Designing a nanobody against an Acidaminococcaceae helix-turn-helix protein

The target was a helix-turn-helix protein from Acidaminococcaceae, possibly a single domain of it. Its site was a mostly helical surface, rich in positive charge, with a small hydrophobic patch. Every structure and outcome here was predicted by a model, and no binding was measured.

Target sequence: MDILEKECRRIGLNIMFRRKELQMTQETLASLSGVSRSRISDIERGREVFKISSLMLIAEALQIDYRELLK

Starting nanobody, 122 residues: QVQLQESGGGLVQAGGSLRLSCAVSGSFDIIVDTDWYRQAPGKQRELVASLSDDGNTDYADSVKGRFTITRDNAKNTVYLQMNSLKPEDTAVYYCHAYIYNADASDPTADYWGQGTQVTVSS

Numbering runs sequentially along each chain, rather than following an antibody scheme. At the outset, the nanobody's acidic residues paired with target Arg9, Arg19, Lys20, Arg37 and Arg45, while its nonpolar side chains covered target Leu13, Met16 and Phe17. Each design added mutations to the best binder so far, called the reference.

Design 1. S52R and D58L changed the binder's CDR2, where Ser52 had grazed target Gln26 and Asp58 had formed a salt bridge with target Arg37. One would expect this variant to bind about as tightly as the reference, which was kept. The nanobody docked differently, with Arg52 hydrogen-bonding to target Asn14 and resting on Phe17, and Leu58 against target Phe17, Lys20 and Glu21. These contacts may have offset the lost charge pair.

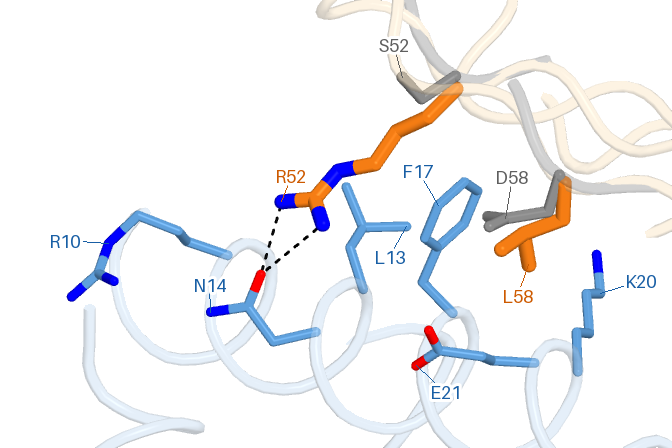
S52R and D58L near target Asn14, Phe17, Lys20 and Glu21, with the old binder laid onto the new pose, old side chains in gray, new ones in orange and target residues in blue. The close-ups each come from a single predicted structure, whose polar contacts are dashed; some don't hold up in repeat predictions, and the text doesn't count them.

Design 2. D54G removed a CDR2 side chain. Asp54 had paired with target Arg19, lain against Gln26 and hydrogen-bonded to its backbone. Predicted affinity was essentially conserved, and the reference stayed. Gly54 only brushed Gln26, and the binder lost its contacts with Arg37. However, binder Ser52 and Asn56 gained hydrogen bonds to target Ser41, so the loop apparently compensated elsewhere.

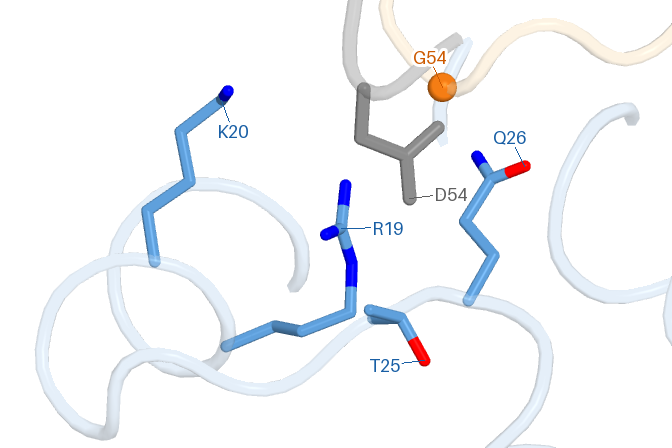
D54G beside target Arg19, Lys20 and Gln26.

Design 3. D54E lengthened the same acid, the partner of target Arg19 and Gln26, by one methylene. The prediction was enhanced binding, and this became the reference. Glu54 formed salt bridges with both Arg19 and Lys20 while still lying against Gln26. Its longer reach probably let one carboxylate serve two positive charges. Nearby, binder Asn56 gained a hydrogen bond to target Arg37, while Asp58 lost its salt bridge there.

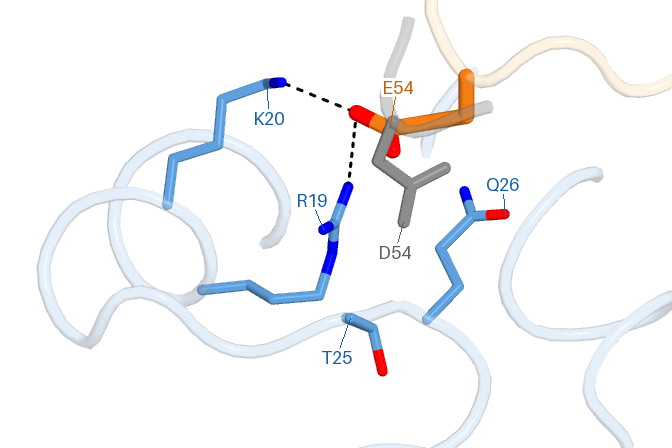
D54E with target Arg19, Lys20 and Gln26.

Design 4. N56W replaced a CDR2 asparagine that hydrogen-bonded to target Gln26, Arg37 and Ser41, and Y100A replaced a CDR3 tyrosine that covered target Leu13 and Phe17. Together they likely made a looser binder and were dropped. Trp56 leaned on target Glu27 and Arg37 but kept only the hydrogen bond to Gln26, and Ala100 reached only Leu13. Either the thinner polar network or the reduced hydrophobic cover could have been responsible.

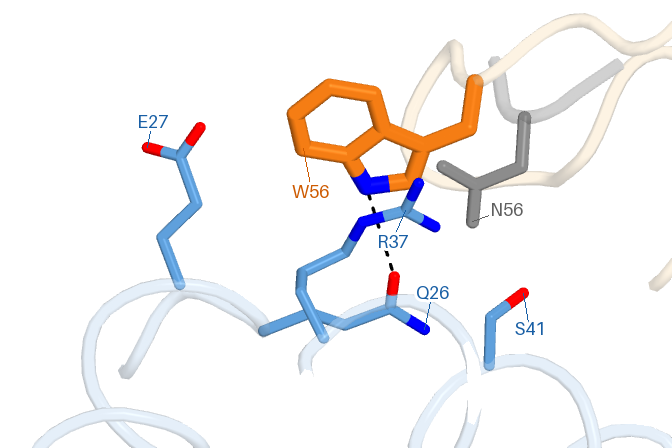
N56W among target Gln26, Glu27, Arg37 and Ser41.

Design 5. N56H and Y100I revisited those positions, putting an imidazole in place of the amide with three hydrogen-bond partners, and a branched chain in place of the ring over target Leu13 and Phe17. The computed effect on binding was strongly unfavorable, so neither was kept. The model could not place the nanobody reliably, leaving no contacts to explain the loss.

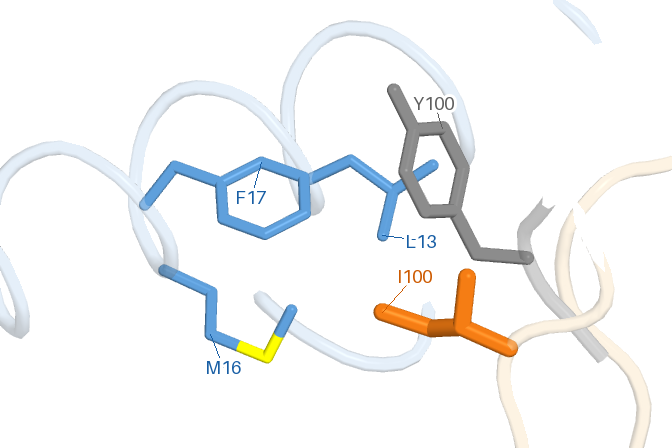
Y100I near target Leu13, Met16 and Phe17.

Design 6. D33Q neutralized a CDR1 acid that now paired with target Arg45 and Arg47, while Y100F removed the hydroxyl from the ring over target Leu13 and Phe17. One would expect weaker binding, and the reference stood. Phe100 kept both contacts, but Gln33 offered Arg45 a hydrogen bond in place of two salt bridges. The pose shifted, and binder Asp35 and Ser50 also lost hold of Arg47. The missing charge was the likelier cause, although it was not tested alone.

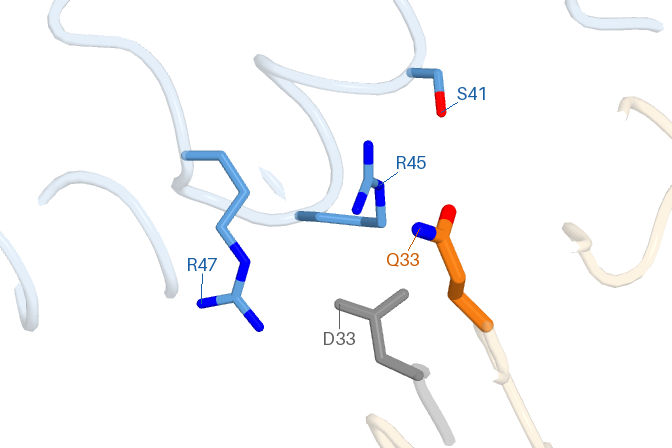
D33Q beside target Ser41, Arg45 and Arg47.

Design 7. V32I enlarged a CDR1 valine touching target Arg45, and Y98R replaced a CDR3 tyrosine lying against target Arg9 and Arg45. Introduced together, they severely compromised predicted affinity and were discarded. No dependable pose emerged. A positive charge between two arginines would plausibly be repelled, but the isoleucine could also have contributed.

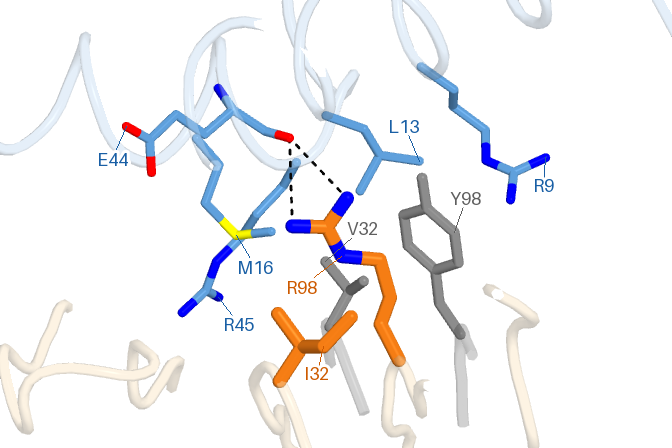
V32I and Y98R near target Arg9, Leu13, Met16 and Arg45.

Design 8. D33E and D58E lengthened two binder acids. Asp33 had paired with target Arg45 and Arg47, whereas Asp58 no longer had a steady partner. The model called for enhanced binding, and both mutations entered the reference. Glu33 kept both salt bridges, and Glu58 reached the same two arginines, although it came close to the like charge of target Asp42. The added charge pairs probably outweighed that repulsion, but the two mutations were never separated.

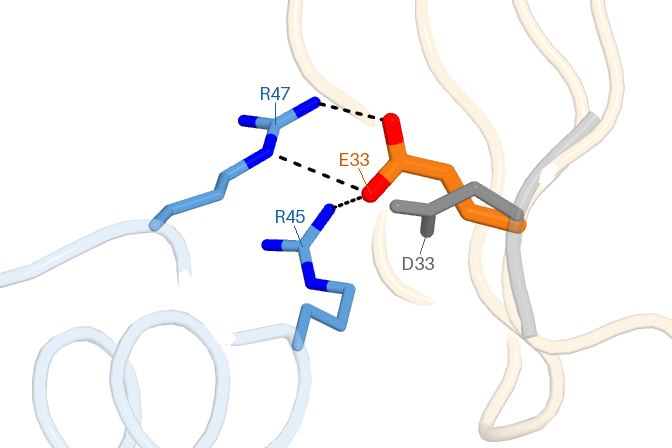
D33E with target Arg45 and Arg47.

Design 9. I30S put a small polar residue in CDR1 where isoleucine had touched target Phe17, and Y98F removed the hydroxyl from the ring against target Arg9 and Arg45. The pair likely made a far looser binder and was set aside. Its docking was too uncertain to interpret. Lost hydrophobic contact, the missing hydroxyl or both may have mattered.

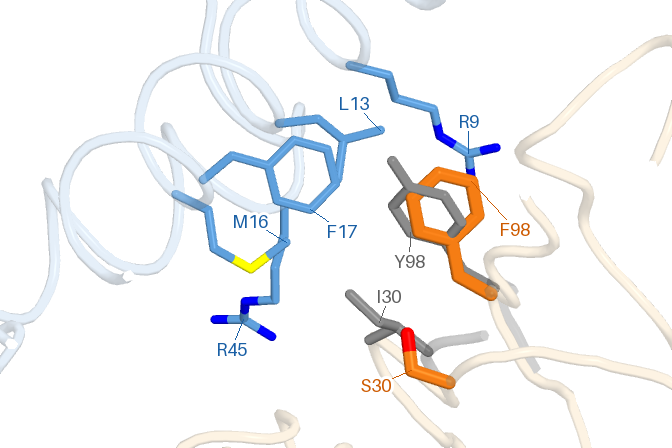
I30S and Y98F, laid onto the earlier pose, near target Arg9, Phe17 and Arg45.

Design 10. E33Q and E54G removed two binder carboxylates, one paired with target Arg45 and Arg47, the other with Arg19 and Lys20. The predicted effect was highly unfavorable, with no credible pose, and the reference was retained. Glycine at 54 had been tolerated in design 2, but there it replaced aspartate and position 33 was still acidic. Giving up both charged anchors was probably too costly.

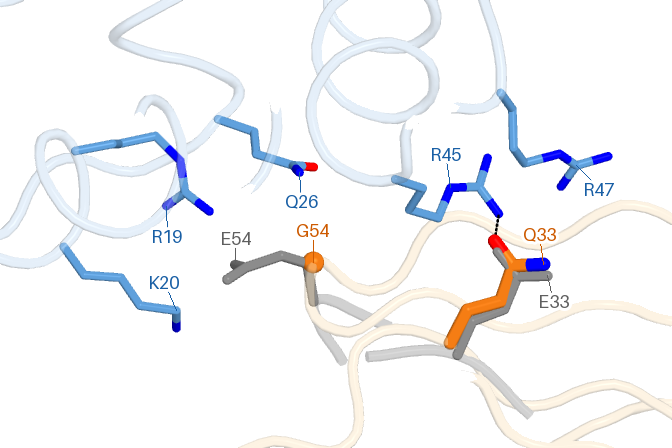
E33Q and E54G near target Arg19, Lys20, Arg45 and Arg47.

Design 11. E58F replaced the binder acid reaching target Arg45 and Arg47, and Y98I replaced the ring against target Arg9 and Arg45. One would expect much weaker binding, so both were rejected. The model settled on no trustworthy complex. Each mutation removed a partner of Arg45, which may have undermined that part of the interface.

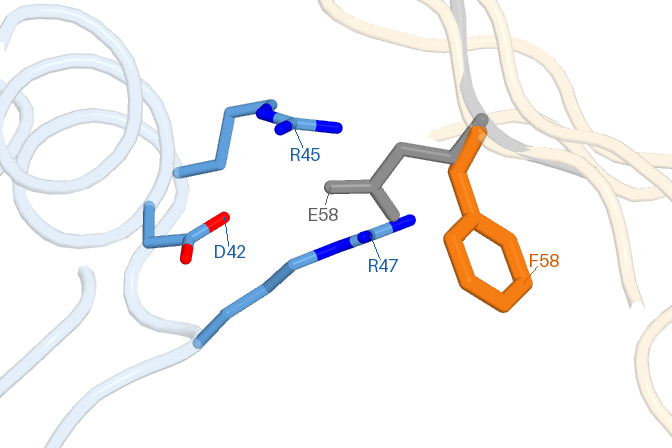
E58F, laid onto the earlier pose, near target Asp42, Arg45 and Arg47.

Design 12. S52Q enlarged a CDR2 serine resting on target Arg45, and D110E lengthened the CDR3 acid paired with target Arg9. Predicted affinity fell sharply, and neither was carried forward. Without a reliable pose, the cause remained unclear. Crowding at 52 or a misplaced carboxylate at 110 was possible, so lengthening an acid could not be assumed to help.

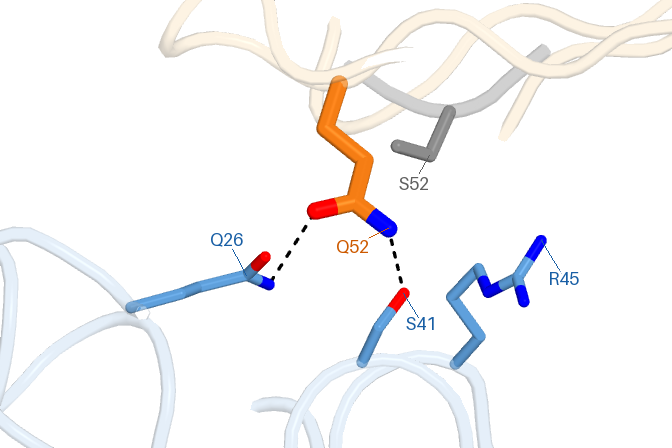
S52Q beside target Gln26, Ser41 and Arg45.

Design 13. E58W put an indole in place of the binder acid paired with target Arg45 and Arg47, and Y100F again trimmed the ring over target Leu13 and Phe17. The prediction was greatly reduced binding, with no well-defined pose, and the reference held. Phe100 had preserved its contacts in design 6, so suspicion fell more on the bulky, uncharged Trp58, without proof.

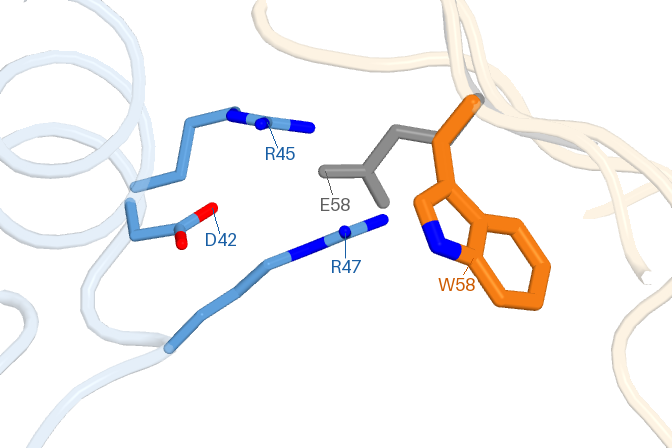
E58W, laid onto the earlier pose, near target Asp42, Arg45 and Arg47.

Design 14. E58W was next combined with Y98V, replacing the acid facing target Arg45 and Arg47 and the ring facing Arg9 and Arg45. This likely made a much looser binder, and it was not kept. Again the docking was unresolved. As in design 11, the loss of two partners of Arg45 was a plausible cause.

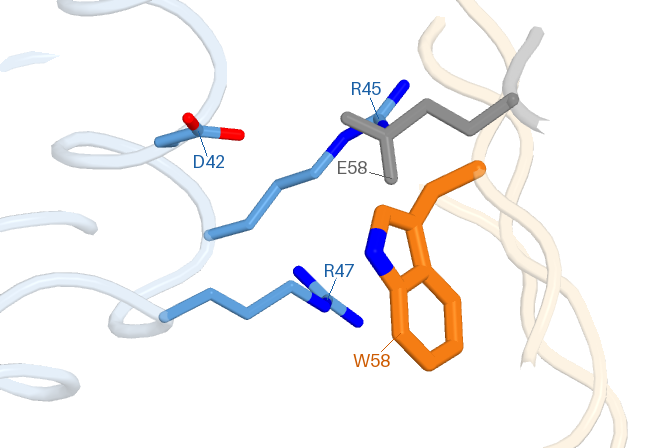
E58W beside target Asp42, Arg45 and Arg47.

Design 15. I30L changed the branching of the CDR1 residue against target Phe17, and D103G removed a CDR3 side chain with no steady target contact. The computed effect on binding was favorable, and this became the reference. Leu30 only skimmed target Met16 and Phe17, Gly103 made no lasting contact, and binder Thr108 came to rest on target Arg9. These contacts did little to explain the gain. Glycine may have let CDR3 settle differently, but neither mutation was isolated.

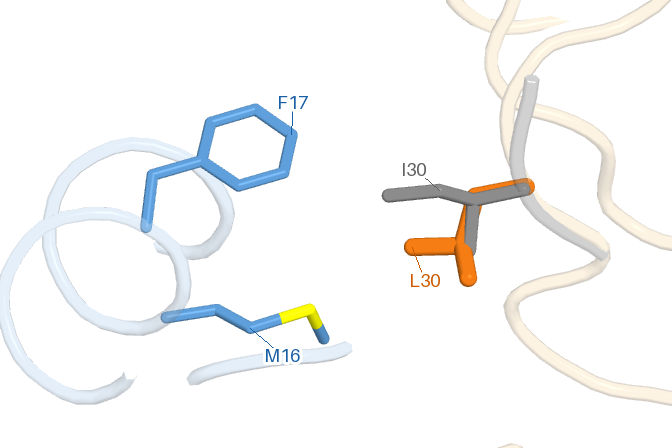
I30L near target Met16 and Phe17.

Design 16. Y98Q alone replaced the binder ring lying against target Arg9 and Arg45. One would expect far weaker binding, and tyrosine was retained. Gln98 still touched Arg9 and hydrogen-bonded to the backbone of Arg45, but no longer lay against that residue, while binder Asn56 lost its bond to target Ser41. Tyrosine's broad, electron-rich ring probably suited the arginines better. Because the design containing Phe98 also fared poorly, the hydroxyl may have mattered too.

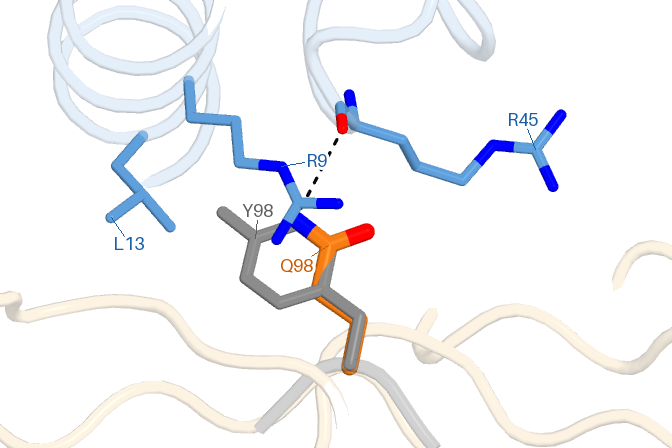
Y98Q with target Arg9, Leu13 and Arg45.

Design 17. S50P replaced a serine in the binder's CDR2 that hydrogen-bonded to target Arg47. Predicted affinity was badly compromised, and the mutation was dropped. Pro50 merely grazed target Arg45, and binder Glu58 lost its salt bridge to Arg47, although Asp35 gained one. Proline lacks both a hydroxyl and a backbone NH, so it probably disturbed the arrangement holding Arg47.

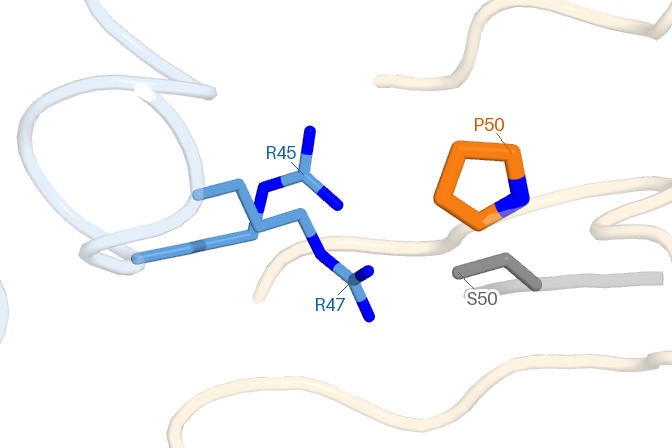
S50P beside target Arg45 and Arg47.

The best binder overall was design 15, carrying I30L, D33E, D54E, D58E and D103G. It was predicted to bind far better than the starting nanobody, with a confidently modelled interface.

Final sequence: QVQLQESGGGLVQAGGSLRLSCAVSGSFDLIVETDWYRQAPGKQRELVASLSDEGNTEYADSVKGRFTITRDNAKNTVYLQMNSLKPEDTAVYYCHAYIYNAGASDPTADYWGQGTQVTVSS

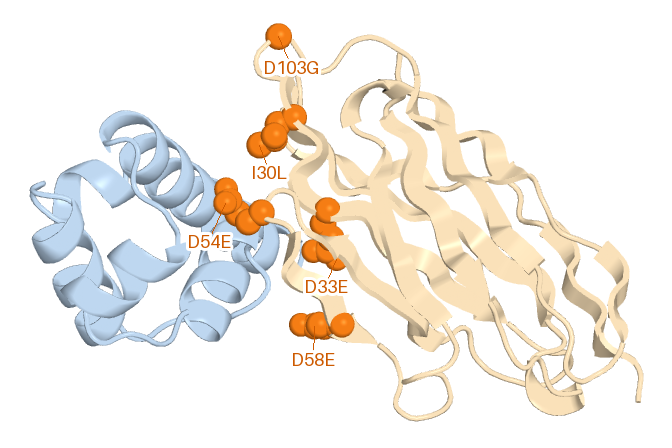
The final complex, with the target in pale blue, the binder in pale orange and side chains that differ from the start as orange spheres.

For this target, the predictions favored acids long enough to reach its basic clusters: binder Glu54 for target Arg19 and Lys20, Glu33 for Arg45 and Arg47, and Glu58 for Arg47. Binder Asp53, Asp106 and Asp110 added salt bridges to target Lys20, Lys6 and Arg9, respectively. Small polar residues filled the spaces between, with binder Ser50 bonding to Arg47, Ser52 resting on Arg45, and Asn56 linking Gln26, Arg37 and Ser41. Tyrosine was preferred at binder position 98, against Arg9 and Arg45, and at 100, over Leu13 and Phe17, although 100 was never changed alone.

The clearest changes to avoid were glutamine at 98 and proline at 50. On the less direct evidence of paired mutations, the predictions also disfavored any other replacement tried for either tyrosine, a neutral residue at 33, and aromatic bulk at 56 or 58.